Mutating a nanobody against a Staphylococcus PBS lyase HEAT-like repeat protein

The target is a PBS lyase HEAT-like repeat protein from Staphylococcus, possibly a single domain of it.

Target sequence: MEIKEVTQTPNPNTMKIVLQLSGDDFKPNTYSKVKDDQPDYINEILKIDGIASIFQAMNFISVDKKSDVVWDDLLPKVTDTLNEI

Starting nanobody, numbered sequentially along the chain: QVQLQESGGGLVQAGGSLRLSCTVSGRDSIPLGMGWFRQAAGKGREFVAAMNVFSGKTYHTDSVKGRFTISKDSAKNTMYLQMNSLKPEDTAVYYCAHAFRTRGLYREEYYNNWGQGTQVTVSS

Predicted structure:
Amino acid sequence: MEIKEVTQTPNPNTMKIVLQLSGDDFKPNTYSKVKDDQPDYINEILKIDGIASIFQAMNFISVDKKSDVVWDDLLPKVTDTLNEI
Amino acid sequence: QVQLQESGGGLVQAGGSLRLSCTVSGRDSIPLGMGWFRQAAGKGREFVAAMNVFSGKTYHTDSVKGRFTISKDSAKNTMYLQMNSLKPEDTAVYYCAHAFRTRGLYREEYYNNWGQGTQVTVSS
């Protein structure tokens, strides 16, 4: 999966990741738990320790971390996961 | 919207040194990899050096190993390429680039944002 951009947001617990997604069928959703009826890339990110939730819209996701972890170790895990899918 | 700009190129005699800078403007983009590539006249663009932004681990192509050093200044949002012991074969347009990957940083296709390039000319 191609990442087009990673940007900071005003919330220090949230990163915005712009993706190259196919199709226009994506509806906004918030994901907080691994479930069988969710996109594989969503479940793979949620499995990473320190991730709280994901908001998905059109061509981006907003990834929320738990407040007691830092992005320095976590962000590469998220982006490496996306790049392998 | 993210813009990269190289500077510090120019004409230098063989054995000399130059320091290239790469500055970033635009949105609060968070690259995971930073790299330098070069393109000599009539040739393809080739990998020179790269850095994993988070670990600080660096990579250099064999022909520049020991002569070129990639570094960054996070406070100034600037990446550098220190080039020592320059040779005529180092003559090229040098490009900086950002990637949203930490692995395979020698691969040109993994870089999303590119600078305009700066000419380095090494005379014999």
């Amino acid at each position: 999966m191609e990442i087009k951009e990673v940007t900071q947001t005003p919330n220090p617990n949230t990163m915005k990741i712009v993706l190259q997604l196919s199709g226009d069928d994506f509806k906004p959703n918030t994901y907080s738990k691994v479930k069988d009826d969710q996109p594989d890339y969503i479940n793979e990110i949620l499995k990473i320790d320190g991730i709280a939730s994901i908001f998905q819209a059109m061509n981006f996701i907003s990834v929320d971390k738990k407040s007691d972890v830092v992005w320095d170790d976590l962000l590469p895990k998220v982006t490496d996961t996306l790049n392998e899918i | 919207q993210v813009q990269l700009q190289e500077s510090g190129g120019g004409l230098v005699q063989a054995g000399g040194s130059l320091r290239l800078s790469c500055t970033v403007s635009g949105r609060d983009s968070i690259p995971l990899g930073m790299g330098w590539f070069r393109q000599a006249a009539g040739k393809g663009r080739e990998f020179v050096a790269a850095m994993n932004v988070f670990s600080g681990k660096t990579y250099h192509t064999d022909s520049v190993k020991g002569r070129f050093t990639i570094s960054k200044d996070s406070a100034k949002n600037t990446m550098y390429l220190q080039m020592n012991s320059l040779k005529p074969e180092d003559t090229a347009v040098y490009y900086c680039a950002h990637a949203f990957r930490t692995r395979g940083l020698y691969r040109e296709e993994y870089y999303n944002n590119w600078g305009q390039g700066t000419q380095v000319t090494v005379s014999s």

All structures and binding outcomes here are computed, and none has been measured.

The first variant changes Pro31 to Leu in CDR1 and Phe100 to Leu in CDR3. According to the prediction, it binds worse than the starting design, which remains the current lead. Pro31 has no steady contact, whereas Phe100 lies against target Ile3, Lys4, Glu5 and Val6 and hydrogen-bonds through its backbone to target Asn83. The variant has no reliable placement, perhaps because leucine cannot cover the same surface as a flat ring.

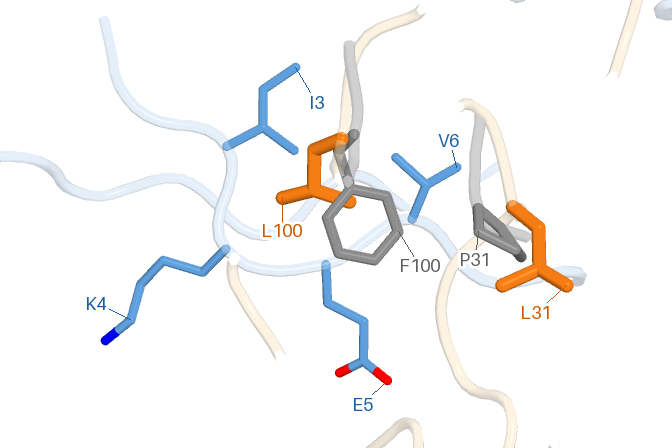
Pro31 to Leu and Phe100 to Leu are laid onto the earlier pose, with old side chains gray, new ones orange and target Ile3, Lys4, Glu5 and Val6 blue. Each close-up shows one of several predicted models, with close polar atoms joined by dashes; the text goes by what most predictions agree on, which may be fewer bonds.

The binder bearing Ser29 to Tyr in CDR1 and Asn112 to Arg in CDR3 is predicted to engage the target less tightly than the current lead. Ser29 only grazes target Glu5, Val6 and Thr7, while Asn112 hydrogen-bonds to the backbone of target Ile3. Both replacements are much larger, but the new pose is too uncertain to show whether either crowds the target.

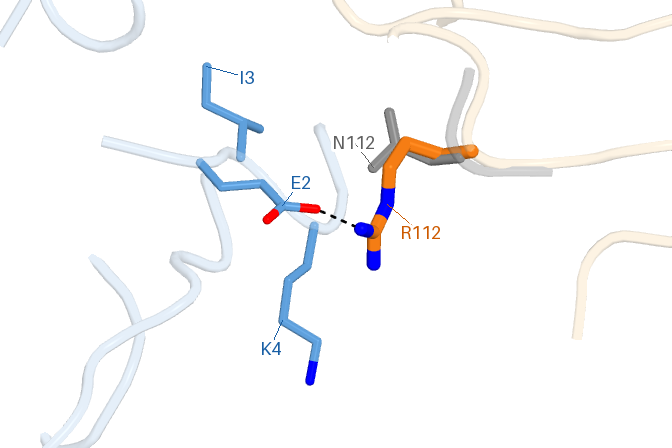
Asn112 to Arg is shown beside target Glu2, Ile3 and Lys4.

With Ser29 to Thr and Phe100 to Leu, the modelled complex weakens sharply. No dependable pose emerges. Losing the ring that covers target Ile3 through Val6 is again a plausible cause, though the mutations are not separated.

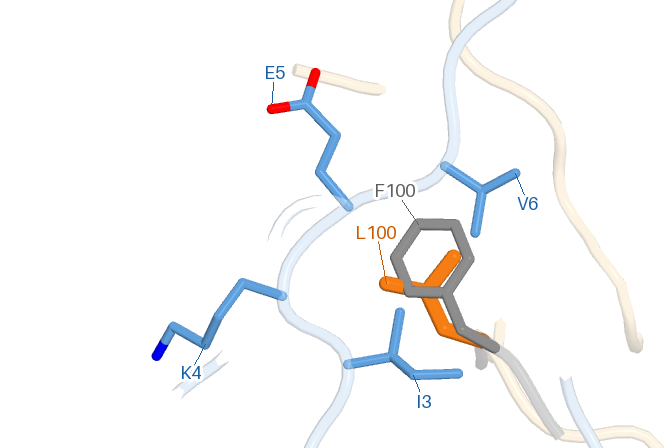
Phe100 to Leu is shown with target Ile3 through Val6.

Leu32 to Ile in CDR1 with Phe54 to His in CDR2 is computed to be unfavorable. Both positions face a target helix. Ile32 keeps leucine's contacts with target Pro76 and Thr79 and adds Leu75, while His54 keeps target Asp72 and Pro76 but loses Leu75. Binder Thr102 gains a backbone hydrogen bond to target Asp80. A smaller, more polar ring may suit this largely hydrophobic patch less well.

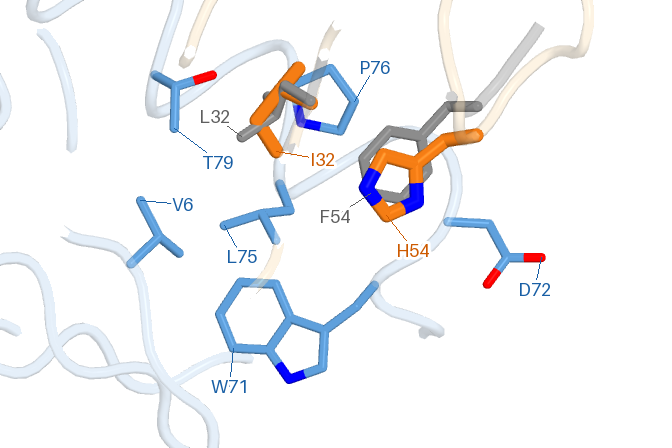
Leu32 to Ile and Phe54 to His appear with target Asp72, Leu75, Pro76 and Thr79.

The variant with Ile30 to Trp in CDR1 is predicted to bind worse than the current lead. Ile30 makes a backbone-to-backbone hydrogen bond with target Val6, as neighboring strands do, and rests against target Gln8. With tryptophan the binder cannot be placed confidently, suggesting that the indole is too bulky here.

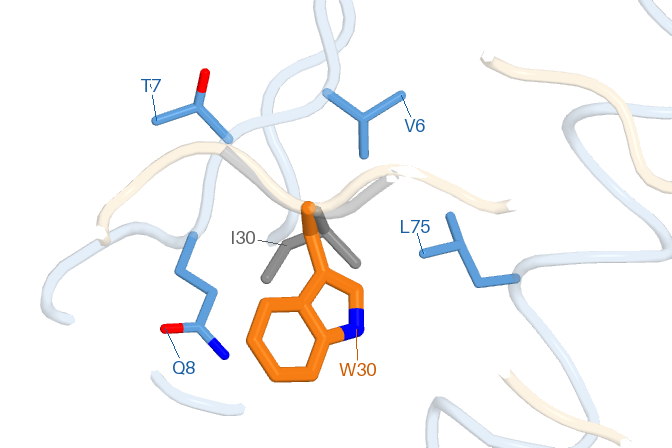
Ile30 to Trp is shown near target Val6, Thr7, Gln8 and Leu75.

The binder bearing Phe100 to Asp and Asn112 to Thr is expected to hold the target far less tightly. Its pose is unresolved. Aspartate puts a negative charge where the ring lay near target Glu5, and threonine may be too short to reach the backbone of target Ile3. Either could contribute.

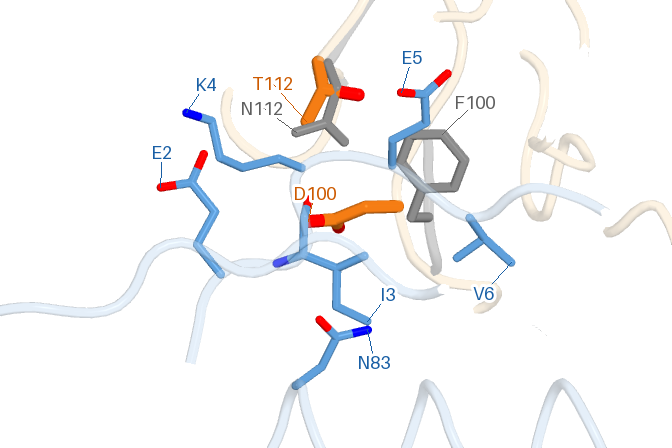
Phe100 to Asp and Asn112 to Thr are laid onto the earlier pose near target Glu2 through Val6 and Asn83.

With Asn112 to Gln, the modelled complex strengthens, and this variant becomes the current lead. The bond to the backbone of target Ile3 gives way to hydrogen bonds with target Glu2 and Lys4, plus packing against Lys4. The extra methylene probably lets the same neutral amide reach better partners.

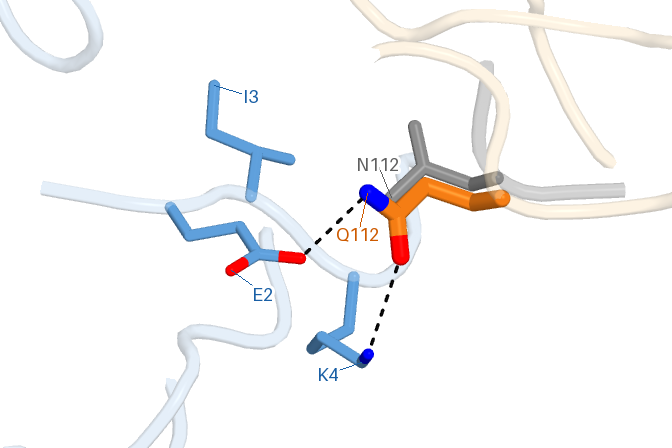
Asn112 to Gln is shown beside target Glu2, Ile3 and Lys4.

Asp28 to His in CDR1 with Arg103 to Lys in CDR3 is computed to be favorable, and both join Gln112 in the current lead. His28 keeps the backbone pairing with target Gln8 but loses aspartate's packing against it. Arg103 forms salt bridges with target Asp80 and Glu84, whereas Lys103 merely brushes Glu84. These lost contacts do not explain the gain.

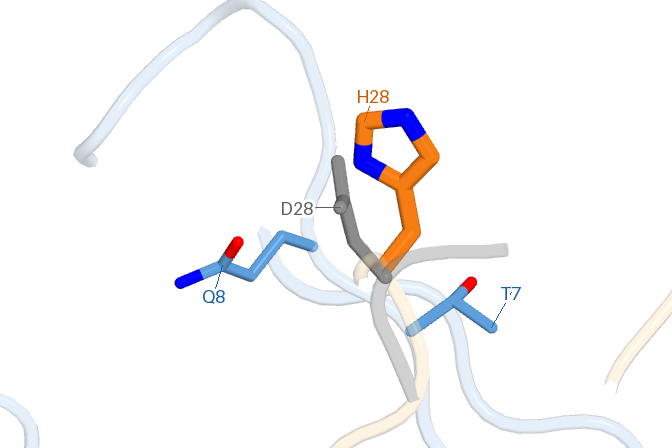
Asp28 to His is shown with target Thr7 and Gln8.

The variant with Ile30 to Tyr and, in CDR3, Thr102 to His is predicted to bind far worse. In the current lead, Ile30 nestles among target Val6, Thr7, Gln8 and Met15. Tyr30 loses target Thr7, reaches Leu75 and hydrogen-bonds to Asp72. His102 keeps the hydrogen bond to target Asp80 and adds packing there. Binder Leu32, however, loses target Pro76, so the larger rings may be disturbing the surrounding fit.

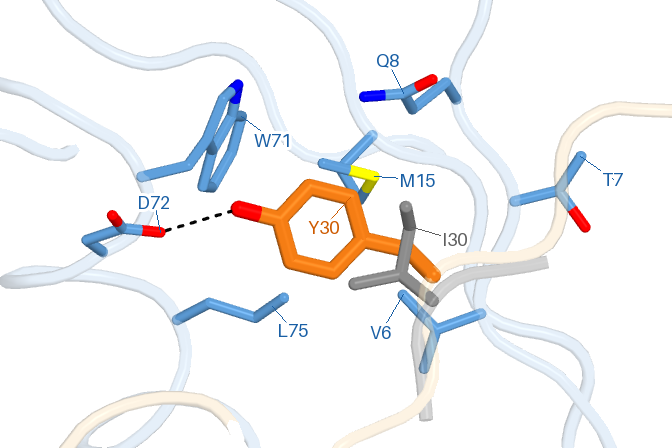
Ile30 to Tyr appears among target Val6, Gln8, Met15, Asp72 and Leu75.

The binder bearing Phe54 to Trp and, in CDR3, Arg101 to Lys is predicted to engage the target much less tightly. Phe54 sits on target Asp72, Leu75 and Pro76, and Arg101 leans on target Asn83. Without a trustworthy new pose, it is unclear whether the larger ring or the loss of arginine's flat guanidinium group matters more.

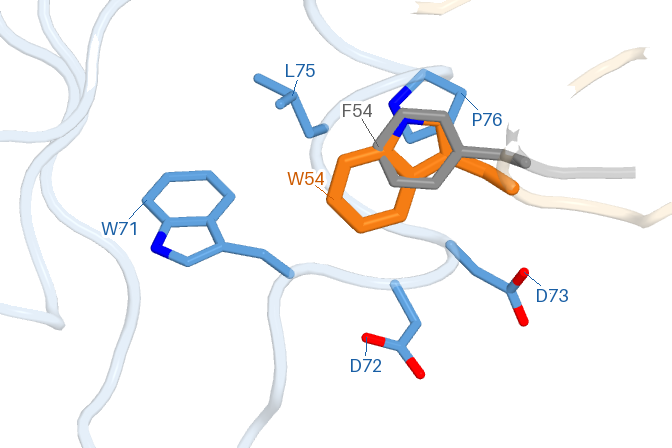
Phe54 to Trp is shown near target Trp71, Asp72, Asp73, Leu75 and Pro76.

With Ser29 to Lys and Ile30 to Thr, the modelled complex weakens greatly. The binder finds no convincing position. Threonine keeps isoleucine's branching but brings a hydroxyl toward hydrophobic target Val6 and Met15, which may be costly. Any attraction between Lys29 and target Glu5 appears insufficient to rescue the pair.

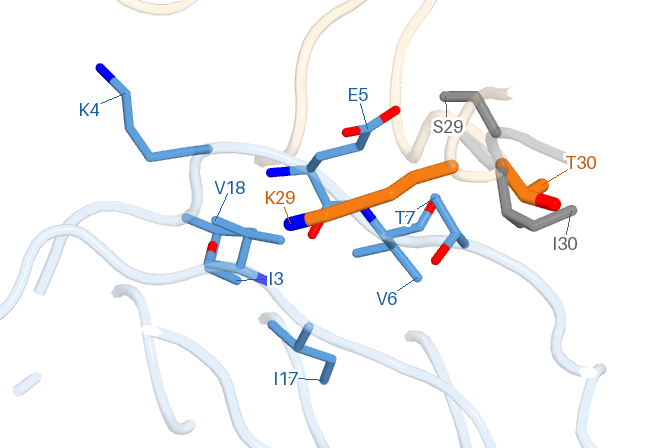
Ser29 to Lys and Ile30 to Thr are laid onto the earlier pose near target Ile3 through Thr7.

Ser29 to Thr with Leu32 to Ile has essentially no computed effect, and neither is carried forward. Thr29 turns a glancing contact into a hydrogen bond with target Glu5, and Ile32 again adds target Leu75. Binder Thr102 gains packing and a backbone hydrogen bond with target Asp80, but binder Gln112 loses its bond to target Glu2. The changes may cancel out.

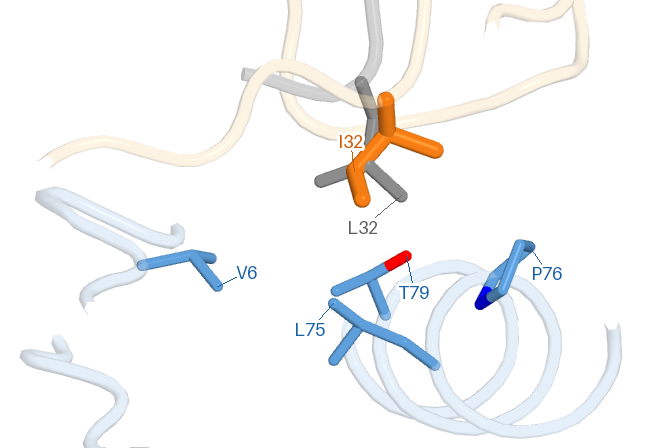
Leu32 to Ile is shown with target Val6, Leu75, Pro76 and Thr79.

The variant with His28 to Tyr and Leu32 to Ser is predicted to bind far worse than the current lead. Its placement is unreliable. His28 holds target Gln8 through the backbone, which tyrosine could in principle also do. Small, polar serine seems a poor substitute for leucine on target Pro76 and Thr79, although its effect is not isolated.

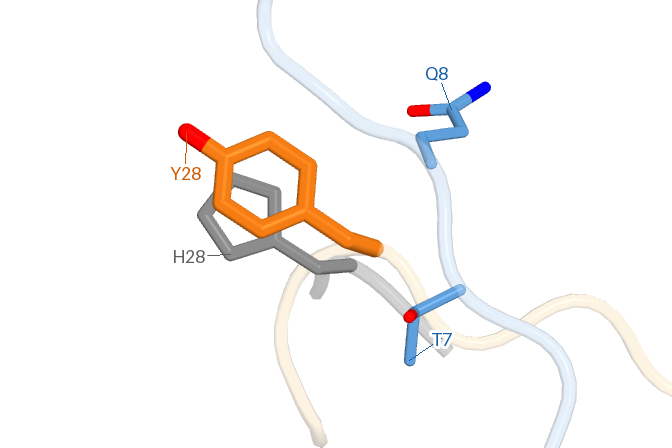
His28 to Tyr is shown with target Thr7 and Gln8.

The binder bearing Phe100 to Leu and Gln112 to Ser is expected to engage the target far less tightly. No clear pose forms. Both side chains shrink, plausibly sacrificing the ring's coverage of the target strand along with glutamine's reach to target Glu2 and Lys4.

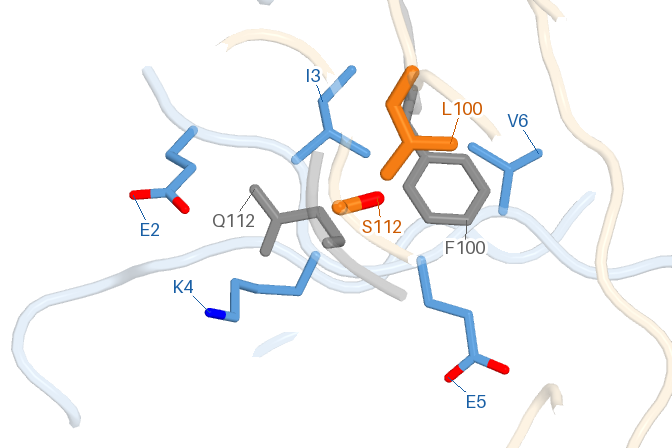
Phe100 to Leu and Gln112 to Ser appear beside target Glu2 through Val6.

With Phe100 to Trp and Gln112 to Tyr, the modelled complex weakens severely. The same positions now grow, and again the pose is uncertain. Aromatic character alone seems insufficient along target Glu2 through Val6, where size and shape probably matter too.

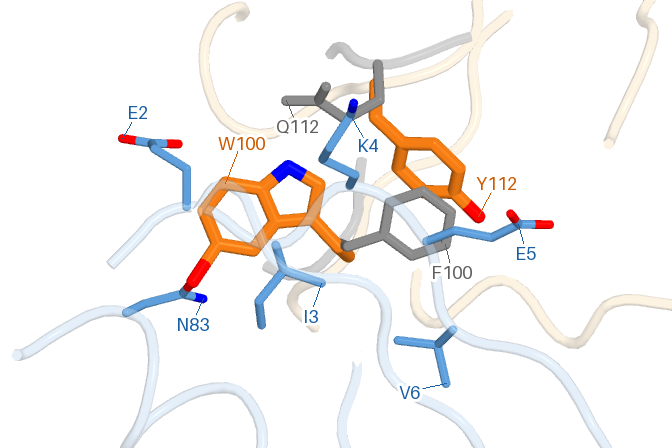
Phe100 to Trp and Gln112 to Tyr appear beside target Glu2 through Val6 and Asn83.

His28 to Asn with Ile30 to Val is computed to be favorable, and both enter the current lead. Asn28 preserves the backbone pairing with target Gln8. Val30 preserves the pairing with target Val6 and still touches Val6, Thr7, Gln8 and Met15. The smaller valine may fit more comfortably, but the unchanged contacts neither explain the gain nor assign it to one mutation.

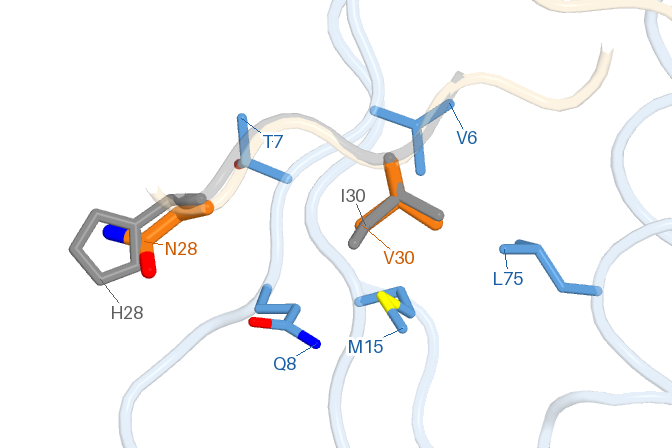
His28 to Asn and Ile30 to Val appear with target Val6, Thr7, Gln8, Met15 and Leu75.

The variant with Phe54 to Trp alone is predicted to bind worse than the current lead. Trp54 retains target Asp72, Leu75 and Pro76 and adds Trp71, while binder Asn28 picks up packing on target Gln8. The added contacts do not account for the loss. Phenylalanine may simply match the helix surface better than either tryptophan or histidine.

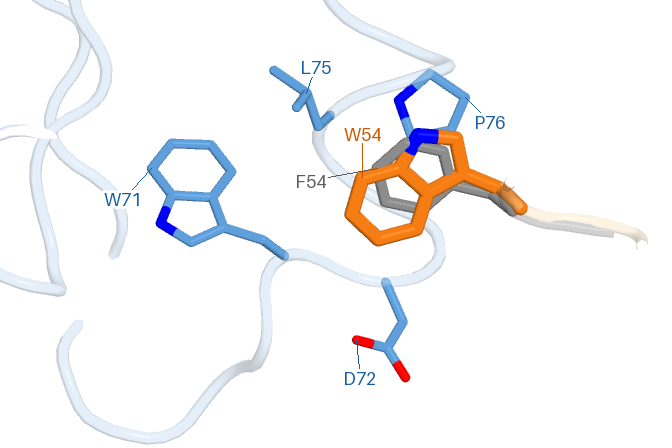
Phe54 to Trp is shown near target Trp71, Asp72, Leu75 and Pro76.

The binder bearing Ser29 to Arg is predicted to engage the target less tightly and is set aside. In the current lead, Ser29 hydrogen-bonds to target Glu5. Arg29 only skims target Glu5, Val6 and Thr7, forming no salt bridge. Binder Asn28 and Val30 gain packing on target Gln8 and Leu75 respectively, but binder Arg101 loses a hydrogen bond to target Asn83. A short hydroxyl side chain seems better placed here than a long, charged one.

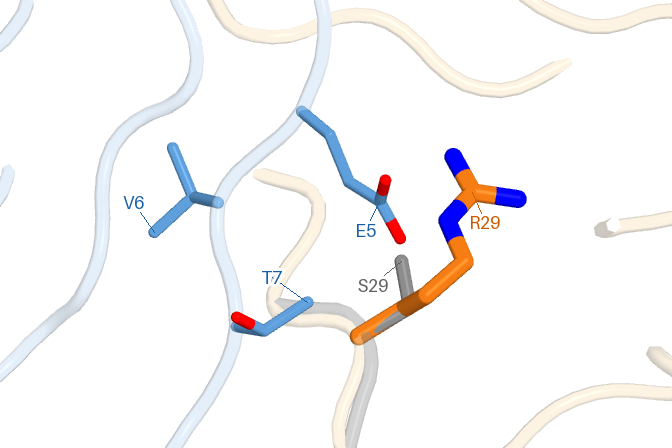
Ser29 to Arg is shown with target Glu5, Val6 and Thr7.

The best design overall carries Asp28 to Asn, Ile30 to Val, Arg103 to Lys and Asn112 to Gln. It is predicted to bind far better than the starting design, with a confidently modelled interface.

Final sequence: QVQLQESGGGLVQAGGSLRLSCTVSGRNSVPLGMGWFRQAAGKGREFVAAMNVFSGKTYHTDSVKGRFTISKDSAKNTMYLQMNSLKPEDTAVYYCAHAFRTKGLYREEYYQNWGQGTQVTVSS

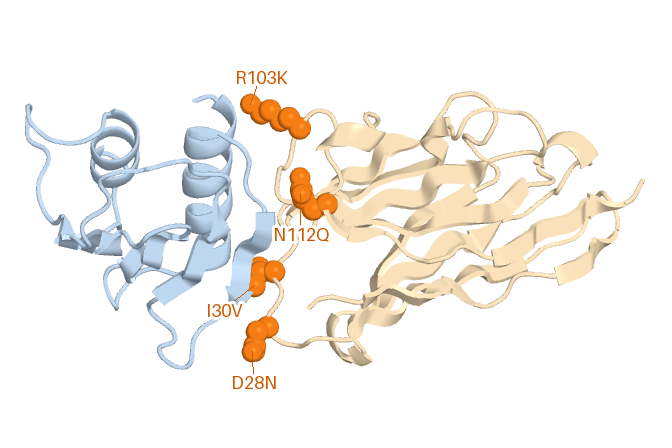
The whole final complex shows the target in pale blue and the binder in pale orange, with side chains that differ from the start as orange spheres.

The predictions favor a binder that grips both the target's N-terminal strand and the adjacent helix. Along the strand, binder positions 28 and 30 pair through their backbones with target Gln8 and Val6. The favored combination is Asn28, a small hydroxyl residue at 29 for target Glu5, and a compact, branched hydrophobic residue at 30. Phe100 covers target Ile3 through Val6, and every variant replacing it fares worse, though each also carries another mutation. Gln112, whose amide reaches target Glu2, is the only improvement isolated on its own.

On the helix, the predictions favor leucine or isoleucine at binder position 32 against target Pro76 and Thr79, and phenylalanine at 54 against target Asp72, Leu75 and Pro76. Binder Arg101 and Thr102 supply hydrogen bonds to target Asn83 and Asp80 respectively.

The predictions disfavor large aromatics at binder position 30, tryptophan at 54 and long side chains at 29. Paired mutations also argue against polar residues at 30, 32, 54 or 100. Extra contacts alone are a poor guide, since the modelled gains come from modest substitutions that preserve the backbone pairing and hydrophobic fit.